Scientist: The target is a putative pre-16S rRNA nuclease from a Gammaproteobacteria bacterium: MSSKVIIAFDFGLKHIGMAIGQEITSTAQTFHSLQANNGEPDWNILDILIKEWKPRLFVVGNPLNMDGSDSEMKKKSDKFSNLINRRYNIPVELIDERLTTREAKDRLRSAKDNLISVSADTHQISAQIILESWFSENR

The starting binder is a nanobody: EVQLVESGGGLVQPGGSLTLSCAASGFTFSSYAMAWYRQAPGKKRELVAFISRDGSTAYMKSVKGRFTISRDNAKNSVYLQMNSLRAEDTAVYYCAAIDIFTAGQYWGQGTLVTVSS

Backbone model:
């Protein structure tokens, strides 16, 4: 039985956060933070991850300004979205990511305040939040 | 019960070599992708090397050409050969097994590698 895997990205110029989710359970988990050079990911690592998990859908955070207008980062995020769509022939959907970075930092701070050890970084947690938002909007 | 046990860490001089081993039990080893991660003090855990079920490999840029990941499905083991070690390679190294169906990750307890003069 083919897995209905979805991979979400928190785009950044130096780091691109990843999360993986199962559509059947509507669950998302942190996975990996790709190193990037001015928004270009480590394609060698991404290629093998996509080959292994064969996701049906990419979800990319839509970095809007707080007023809902397009940010300067959105142009670079859209370029990334187009590149992964063309490279893998997998559709891309956008999810509003306003406040995801703050929420990710809040999750990490709450874990530290409660003496809970976490292995994920802010970028991975932001990607998890993006994917959770997608599941919430699509169920 | 899933168990991953890393071994082979230690103190080595710059330019030296180490081989890390990870023995796996409690799951069907050949059905899992395997990886090595590392975490230096005060830094985030980062993927070092990945090996798919079919033996395809990928490496982080800073270790490509110096490190080699391999797996032996008959021995339920994954290995990391580390050559030309540098001070920045100092970290706790973790073996990880990645469930293909759930993408869930299982982790070992780690083995310390220290690269120092």
């Amino acid at each position: 039985m083919s897995s209905k895997v979805i991979i979400a990205f928190d785009f950044g110029l130096k780091h691109i956060g990843m999360a993986i989710g199962q559509e059947i359970t509507s669950t998302a988990q942190t996975f990996h933070s790709l190193q990037a050079n001015n928004g270009e990911p480590d394609w060698n690592i991404l290629d093998i991850l996509i080959k292994e998990w064969k996701p049906r859908l990419f979800v990319v955070g839509n970095p809007l300004n707080m007023d809902g207008s397009d940010s300067e980062m959105k142009k670079k995020s859209d370029k990334f979205s187009n590149l992964i769509n063309r490279r893998y022939n997998i559709p891309v959907e956008l999810i509003d990511e306003r406040l995801t970075t703050r929420e990710a930092k809040d999750r990490l701070r709450s874990a530290k305040d409660n003496l809970i050890s976490v292995s994920a970084d802010t970028h991975q947690i932001s990607a998890q939040i993006i994917l959770e938002s997608w599941f919430s909007e699509n169920r | 019960e899933v168990q991953l046990v890393e071994s082979g860490g230690g103190l080595v001089q710059p330019g030296g070599s180490l081989t890390l081993s990870c023995a796996a039990s409690g799951f069907t080893f050949s059905s899992y992708a395997m990886a090595w991660y590392r975490q230096a003090p005060g830094k985030k855990r980062e993927l070092v090397a990945f090996i798919s079920r079919d033996g395809s490999t990928a490496y982080m840029k800073s270790v490509k050409g110096r490190f080699t990941i391999s797996r032996d499905n008959a021995k339920n083991s994954v290995y990391l050969q580390m050559n030309s070690l540098r001070a920045e390679d100092t970290a706790v190294y973790y073996c990880a097994a990645i469930d293909i169906f759930t993408a869930g990750q299982y982790w070992g307890q780690g083995t310390l590698v220290t690269v120092s003069s």

Where does it sit?

Colleague: Its CDR2 lies against the target helix bearing Ile48, Lys51 and Glu52, while CDR3 reaches target Trp53 and the strand around Ile20. Numbering is sequential along each chain, not an antibody scheme. Every structure and binding outcome here comes from computation rather than experiment.

Scientist: What about Tyr32→Val/Ser56→Asp in the binder?

Colleague: Tyr32 has no consistent partner, while Ser56 touches target Ile48 and hydrogen-bonds to Lys51. Predicted affinity decreases sharply. No reliable pose emerges to tell the two effects apart, and the start remains our reference, the best design so far.

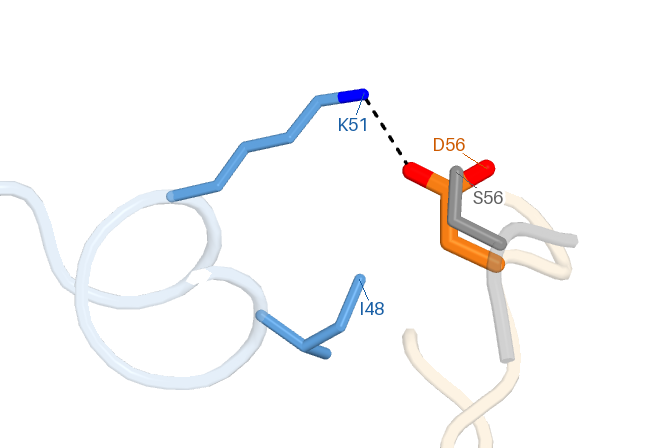
Ser56→Asp near target Ile48 and Lys51, with the old side chain gray, the new one orange and target residues blue. In every panel, a dashed line is a polar contact in that particular model; a bond that most other predictions lack is treated as absent in the text.

Scientist: And Phe101→Glu, in CDR3?

Colleague: Phe101 makes a backbone hydrogen bond to target Gln22. The substitution is predicted to boost binding, and this variant becomes the reference. That bond persists, binder Gln105 gains one to the target's Thr30 backbone, and binder Ile98 leaves target Phe31. The loop may settle differently, but no contact explains a preference for glutamate.

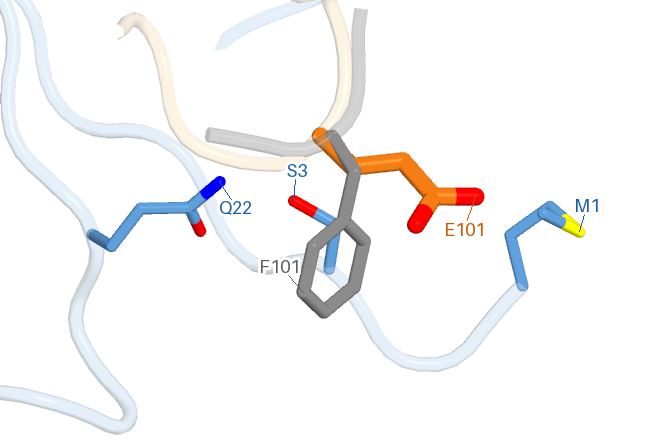
Phe101→Glu with target Met1, Ser3 and Gln22.

Scientist: What does Ser52→Lys do?

Colleague: Ser52, in CDR2, rests against target Ile48. Lysine is predicted to destabilize the complex greatly, leaving its arrangement uncertain. Perhaps there is room only for a small side chain.

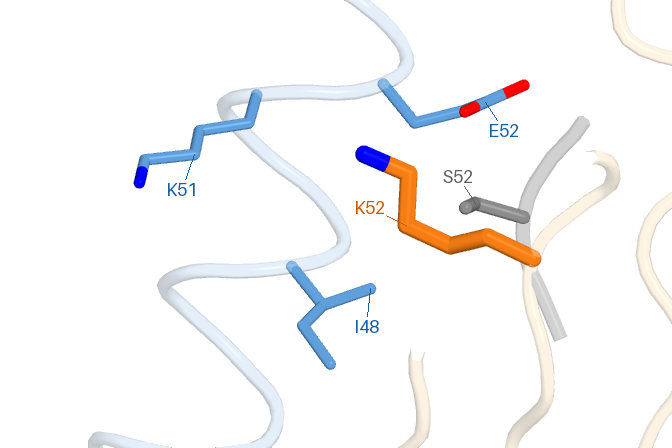
Ser52→Lys beside target Ile48, Lys51 and Glu52.

Scientist: How about Gln105→Asp?

Colleague: This CDR3 glutamine hydrogen-bonds to the target backbone at Thr30 and Phe31. Aspartate is expected to hurt badly. There is no dependable structure, but its shorter side chain cannot donate hydrogen bonds, which may matter here.

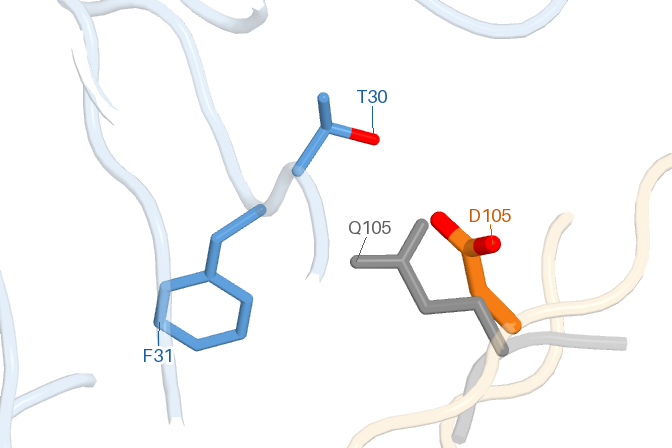
Gln105→Asp with target Thr30 and Phe31.

Scientist: And Ile98→Val/Thr102→Val, in the same loop?

Colleague: Ile98 leans on target Trp53, and Thr102 grazes target Gln22 and Gln29. The pair is predicted to diminish binding severely, with no convincing placement. Shortening residue 98 or removing the hydroxyl at 102 could be responsible.

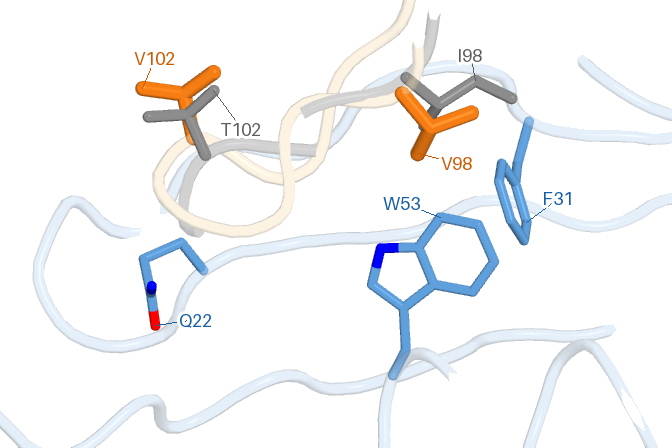
Ile98→Val/Thr102→Val among target Gln22, Phe31 and Trp53.

Scientist: What happens with Ser56→Glu/Glu101→Asp?

Colleague: Ser56 contacts target Ile48, and Glu101 has the backbone bond to target Gln22. Predicted affinity decreases steeply, and the new contacts are unresolved. Another acid near binder Asp54 might be unfavorable, though neither substitution is isolated.

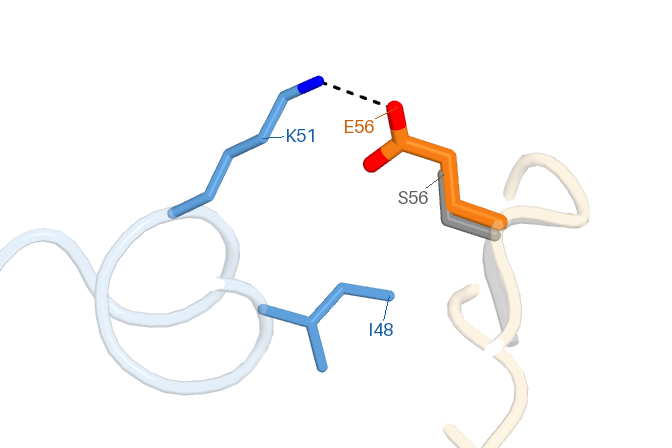
Ser56→Glu near target Ile48 and Lys51.

Scientist: And Ser56→Asp/Tyr59→Phe, both in CDR2?

Colleague: Ser56 meets target Ile48, while Tyr59 skims target Asp42 and Ile45. This variant is expected to hurt. Phe59 stays peripheral, and Asp56 keeps Ile48 while forming a salt bridge with target Lys51. However, binder Asp54 loses its own bridge to that lysine, and binder Arg53 loses packing against target Glu52. The two aspartates may compete for one partner.

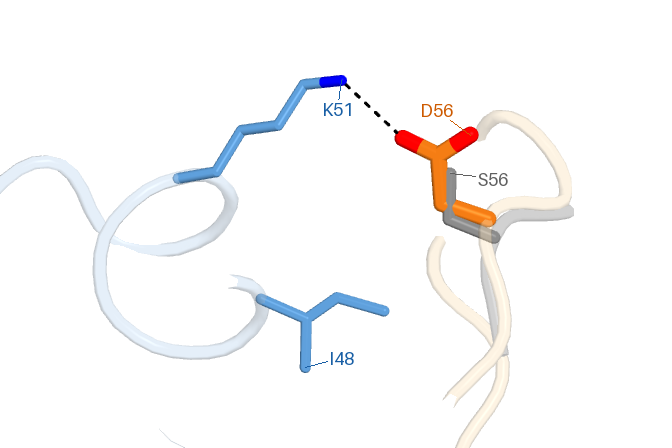
Ser56→Asp beside target Ile48 and Lys51.

Scientist: What of Glu101→Leu/Gly104→Thr?

Colleague: Glu101 bonds to target Gln22, and Gly104 brushes target Gln29. Predicted affinity is essentially unchanged, so the reference stays. Both contacts survive; binder Thr102 gains a backbone hydrogen bond to Gln29, while binder Gln105 loses its bond to target Thr30. These may offset each other, and the charge at 101 appears dispensable here.

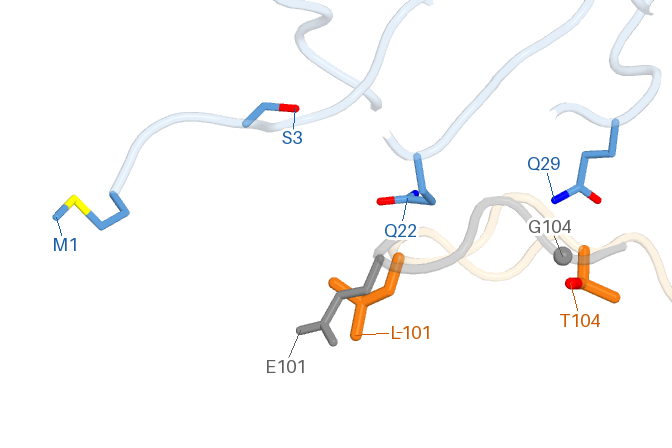
Glu101→Leu/Gly104→Thr with target Met1, Ser3, Gln22 and Gln29.

Scientist: How does Ser52→Asn/Glu101→Tyr fare?

Colleague: The original residues touch target Ile48 and Gln22, respectively. The pair is predicted to destabilize the complex severely, and no trustworthy pose results. That fits crowding at 52, although the tyrosine could also contribute.

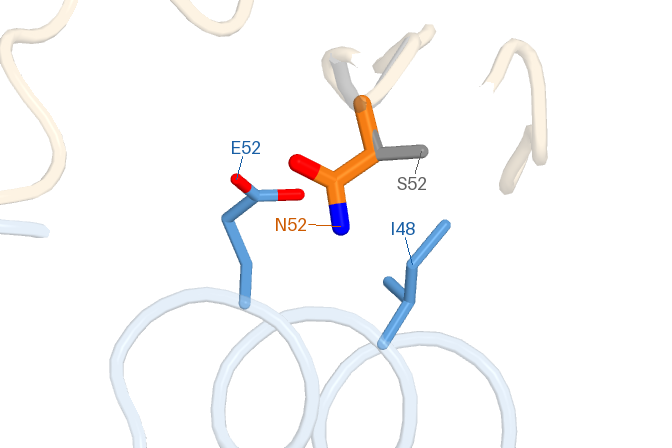
Ser52→Asn, laid onto the reference pose, with target Ile48 and Glu52.

Scientist: And Thr102→Leu?

Colleague: Thr102 only just reaches target Gln22 and Gln29. Leucine is predicted to diminish binding greatly. It finds no lasting contact, and neighboring Ala103 loses its packing against target Ile20. Threonine may support the loop's shape, so a residue can matter while touching little.

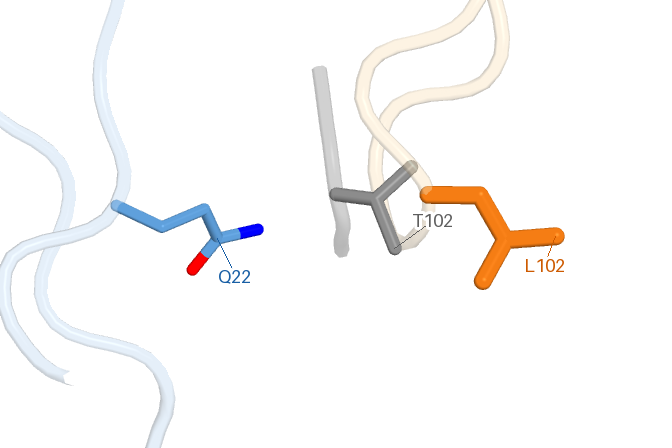
Thr102→Leu near target Gln22.

Scientist: What about Tyr32→Phe/Ala103→Leu?

Colleague: Tyr32, in CDR1, lacks a stable contact, while Ala103 sits against target Ile20. Predicted affinity increases, making this the reference. Phe32 remains unengaged, but Leu103 covers target Ile20, Gly21 and Gln22 and makes a backbone hydrogen bond to Gln29. Binder Gln105 gives up its bond to target Phe31. Leucine's broader nonpolar surface is a plausible reason, though the two substitutions cannot be separated.

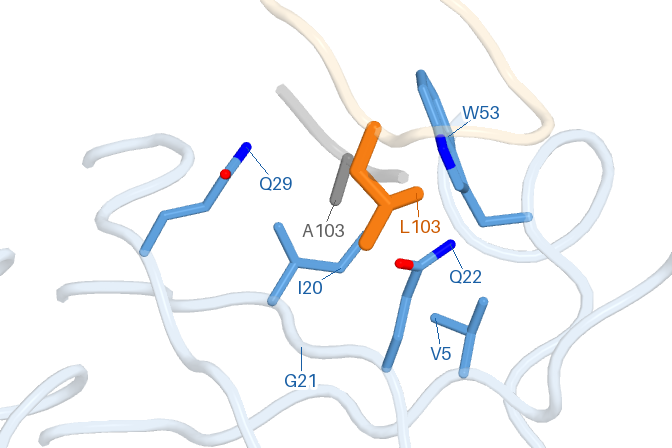
Ala103→Leu among target Val5, Ile20, Gly21, Gln22, Gln29 and Trp53.

Scientist: And Ile98→Phe?

Colleague: Ile98 contacts target Trp53. Phenylalanine is predicted to stabilize the complex substantially and joins the reference. It reaches both His32 and Trp53 on the target, and binder Gln105 gains a hydrogen bond to target Gln29. The larger, flat ring probably fills the space by those aromatic side chains better.

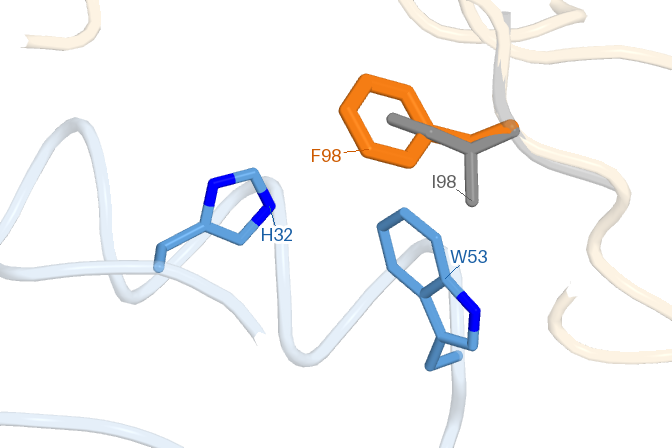
Ile98→Phe with target His32 and Trp53.

Scientist: What does Ile100→Pro/Leu103→Pro do?

Colleague: Ile100 lies against target Glu52 and Trp53; Leu103 spans target Ile20 through Gln22 and bonds to Gln29. The pair is expected to hurt. Pro100 loses Trp53, Pro103 loses Gly21, and binder Glu101 loses its bond to Gln22, although binder Gln105 gains packing against Gln29. Proline's short reach and constrained backbone could both contribute.

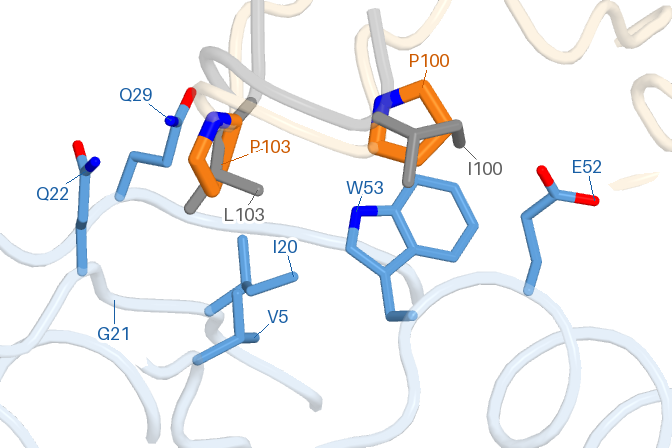
Ile100→Pro/Leu103→Pro with target residues including Ile20, Gly21, Gln22, Glu52 and Trp53.

Scientist: How about Phe50→Ile, in CDR2?

Colleague: Phe50 touches target Ile48, Leu49 and Trp53. Predicted affinity holds about level, and the reference keeps phenylalanine. Ile50 retains only Ile48, and binder Ala33 leaves target Glu52. The contacts do not explain why these losses cost so little.

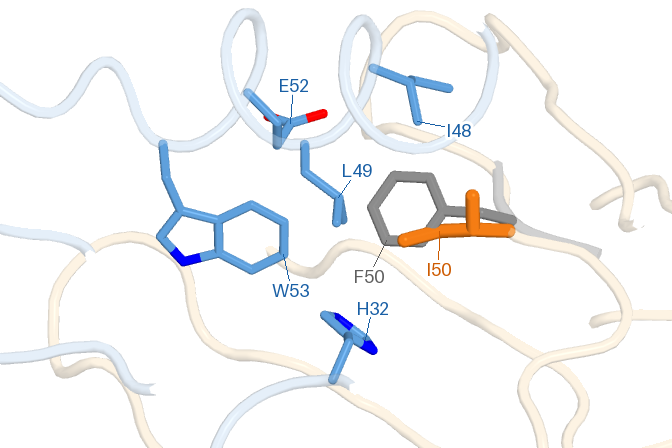
Phe50→Ile among target His32, Ile48, Leu49, Glu52 and Trp53.

Scientist: And Tyr59→Lys?

Colleague: Tyr59 makes glancing contact with target Asp42 and Ile45. The substitution is expected to make little difference and is not kept. Lysine touches the same residues just as lightly, suggesting it is too peripheral to exploit Asp42's charge.

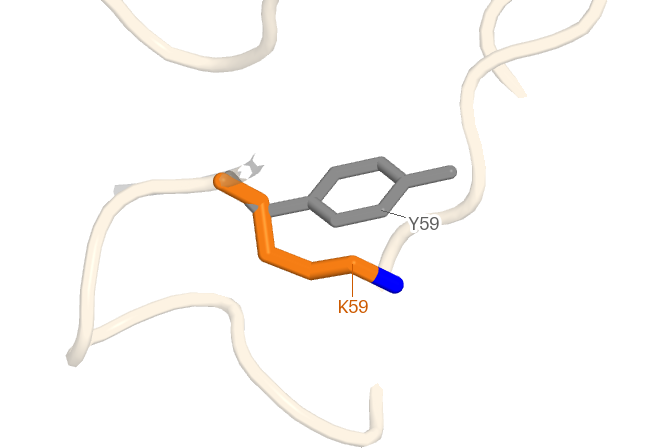
Tyr59→Lys, with no target residue close enough to draw.

Scientist: Which design is best overall?

Colleague: The one carrying Tyr32→Phe/Ile98→Phe/Phe101→Glu/Ala103→Leu, with a confidently modelled interface and predicted affinity far above the start: EVQLVESGGGLVQPGGSLTLSCAASGFTFSSFAMAWYRQAPGKKRELVAFISRDGSTAYMKSVKGRFTISRDNAKNSVYLQMNSLRAEDTAVYYCAAFDIETLGQYWGQGTLVTVSS

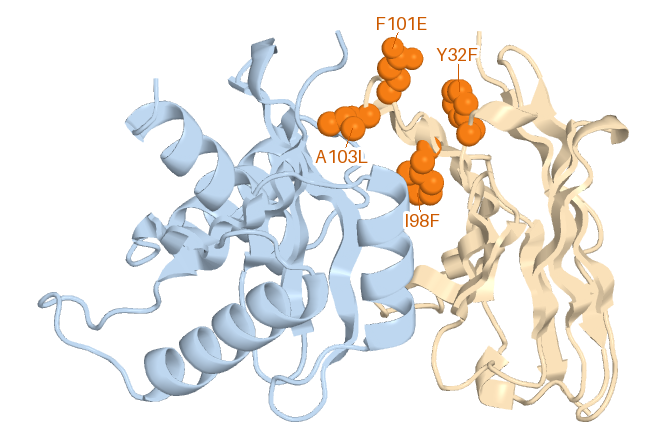
The final complex, target pale blue and binder pale orange, with side chains that differ from the start as orange spheres.

Scientist: So what does this target want from a binder?

Colleague: The predictions favor hydrophobic packing from CDR3, most clearly an aromatic ring at 98 against target His32 and Trp53. Paired substitutions also suggest leucine at 103 over target Ile20 and isoleucine at 100 against Trp53. Binder Gln105 supplies hydrogen bonds to a target strand, while 101 bonds through its backbone and need not be acidic.

Along the target helix, the favored design keeps a small serine at binder 52, with salt bridges from binder Arg53 and Asp54 to target Glu52 and Lys51. Binder positions 50 and 59 tolerate some change. The predictions argue against lysine at 52, leucine at 102 and aspartate at 105 and, less certainly because they appear only in pairs, against acids at 56 and prolines at 100 and 103.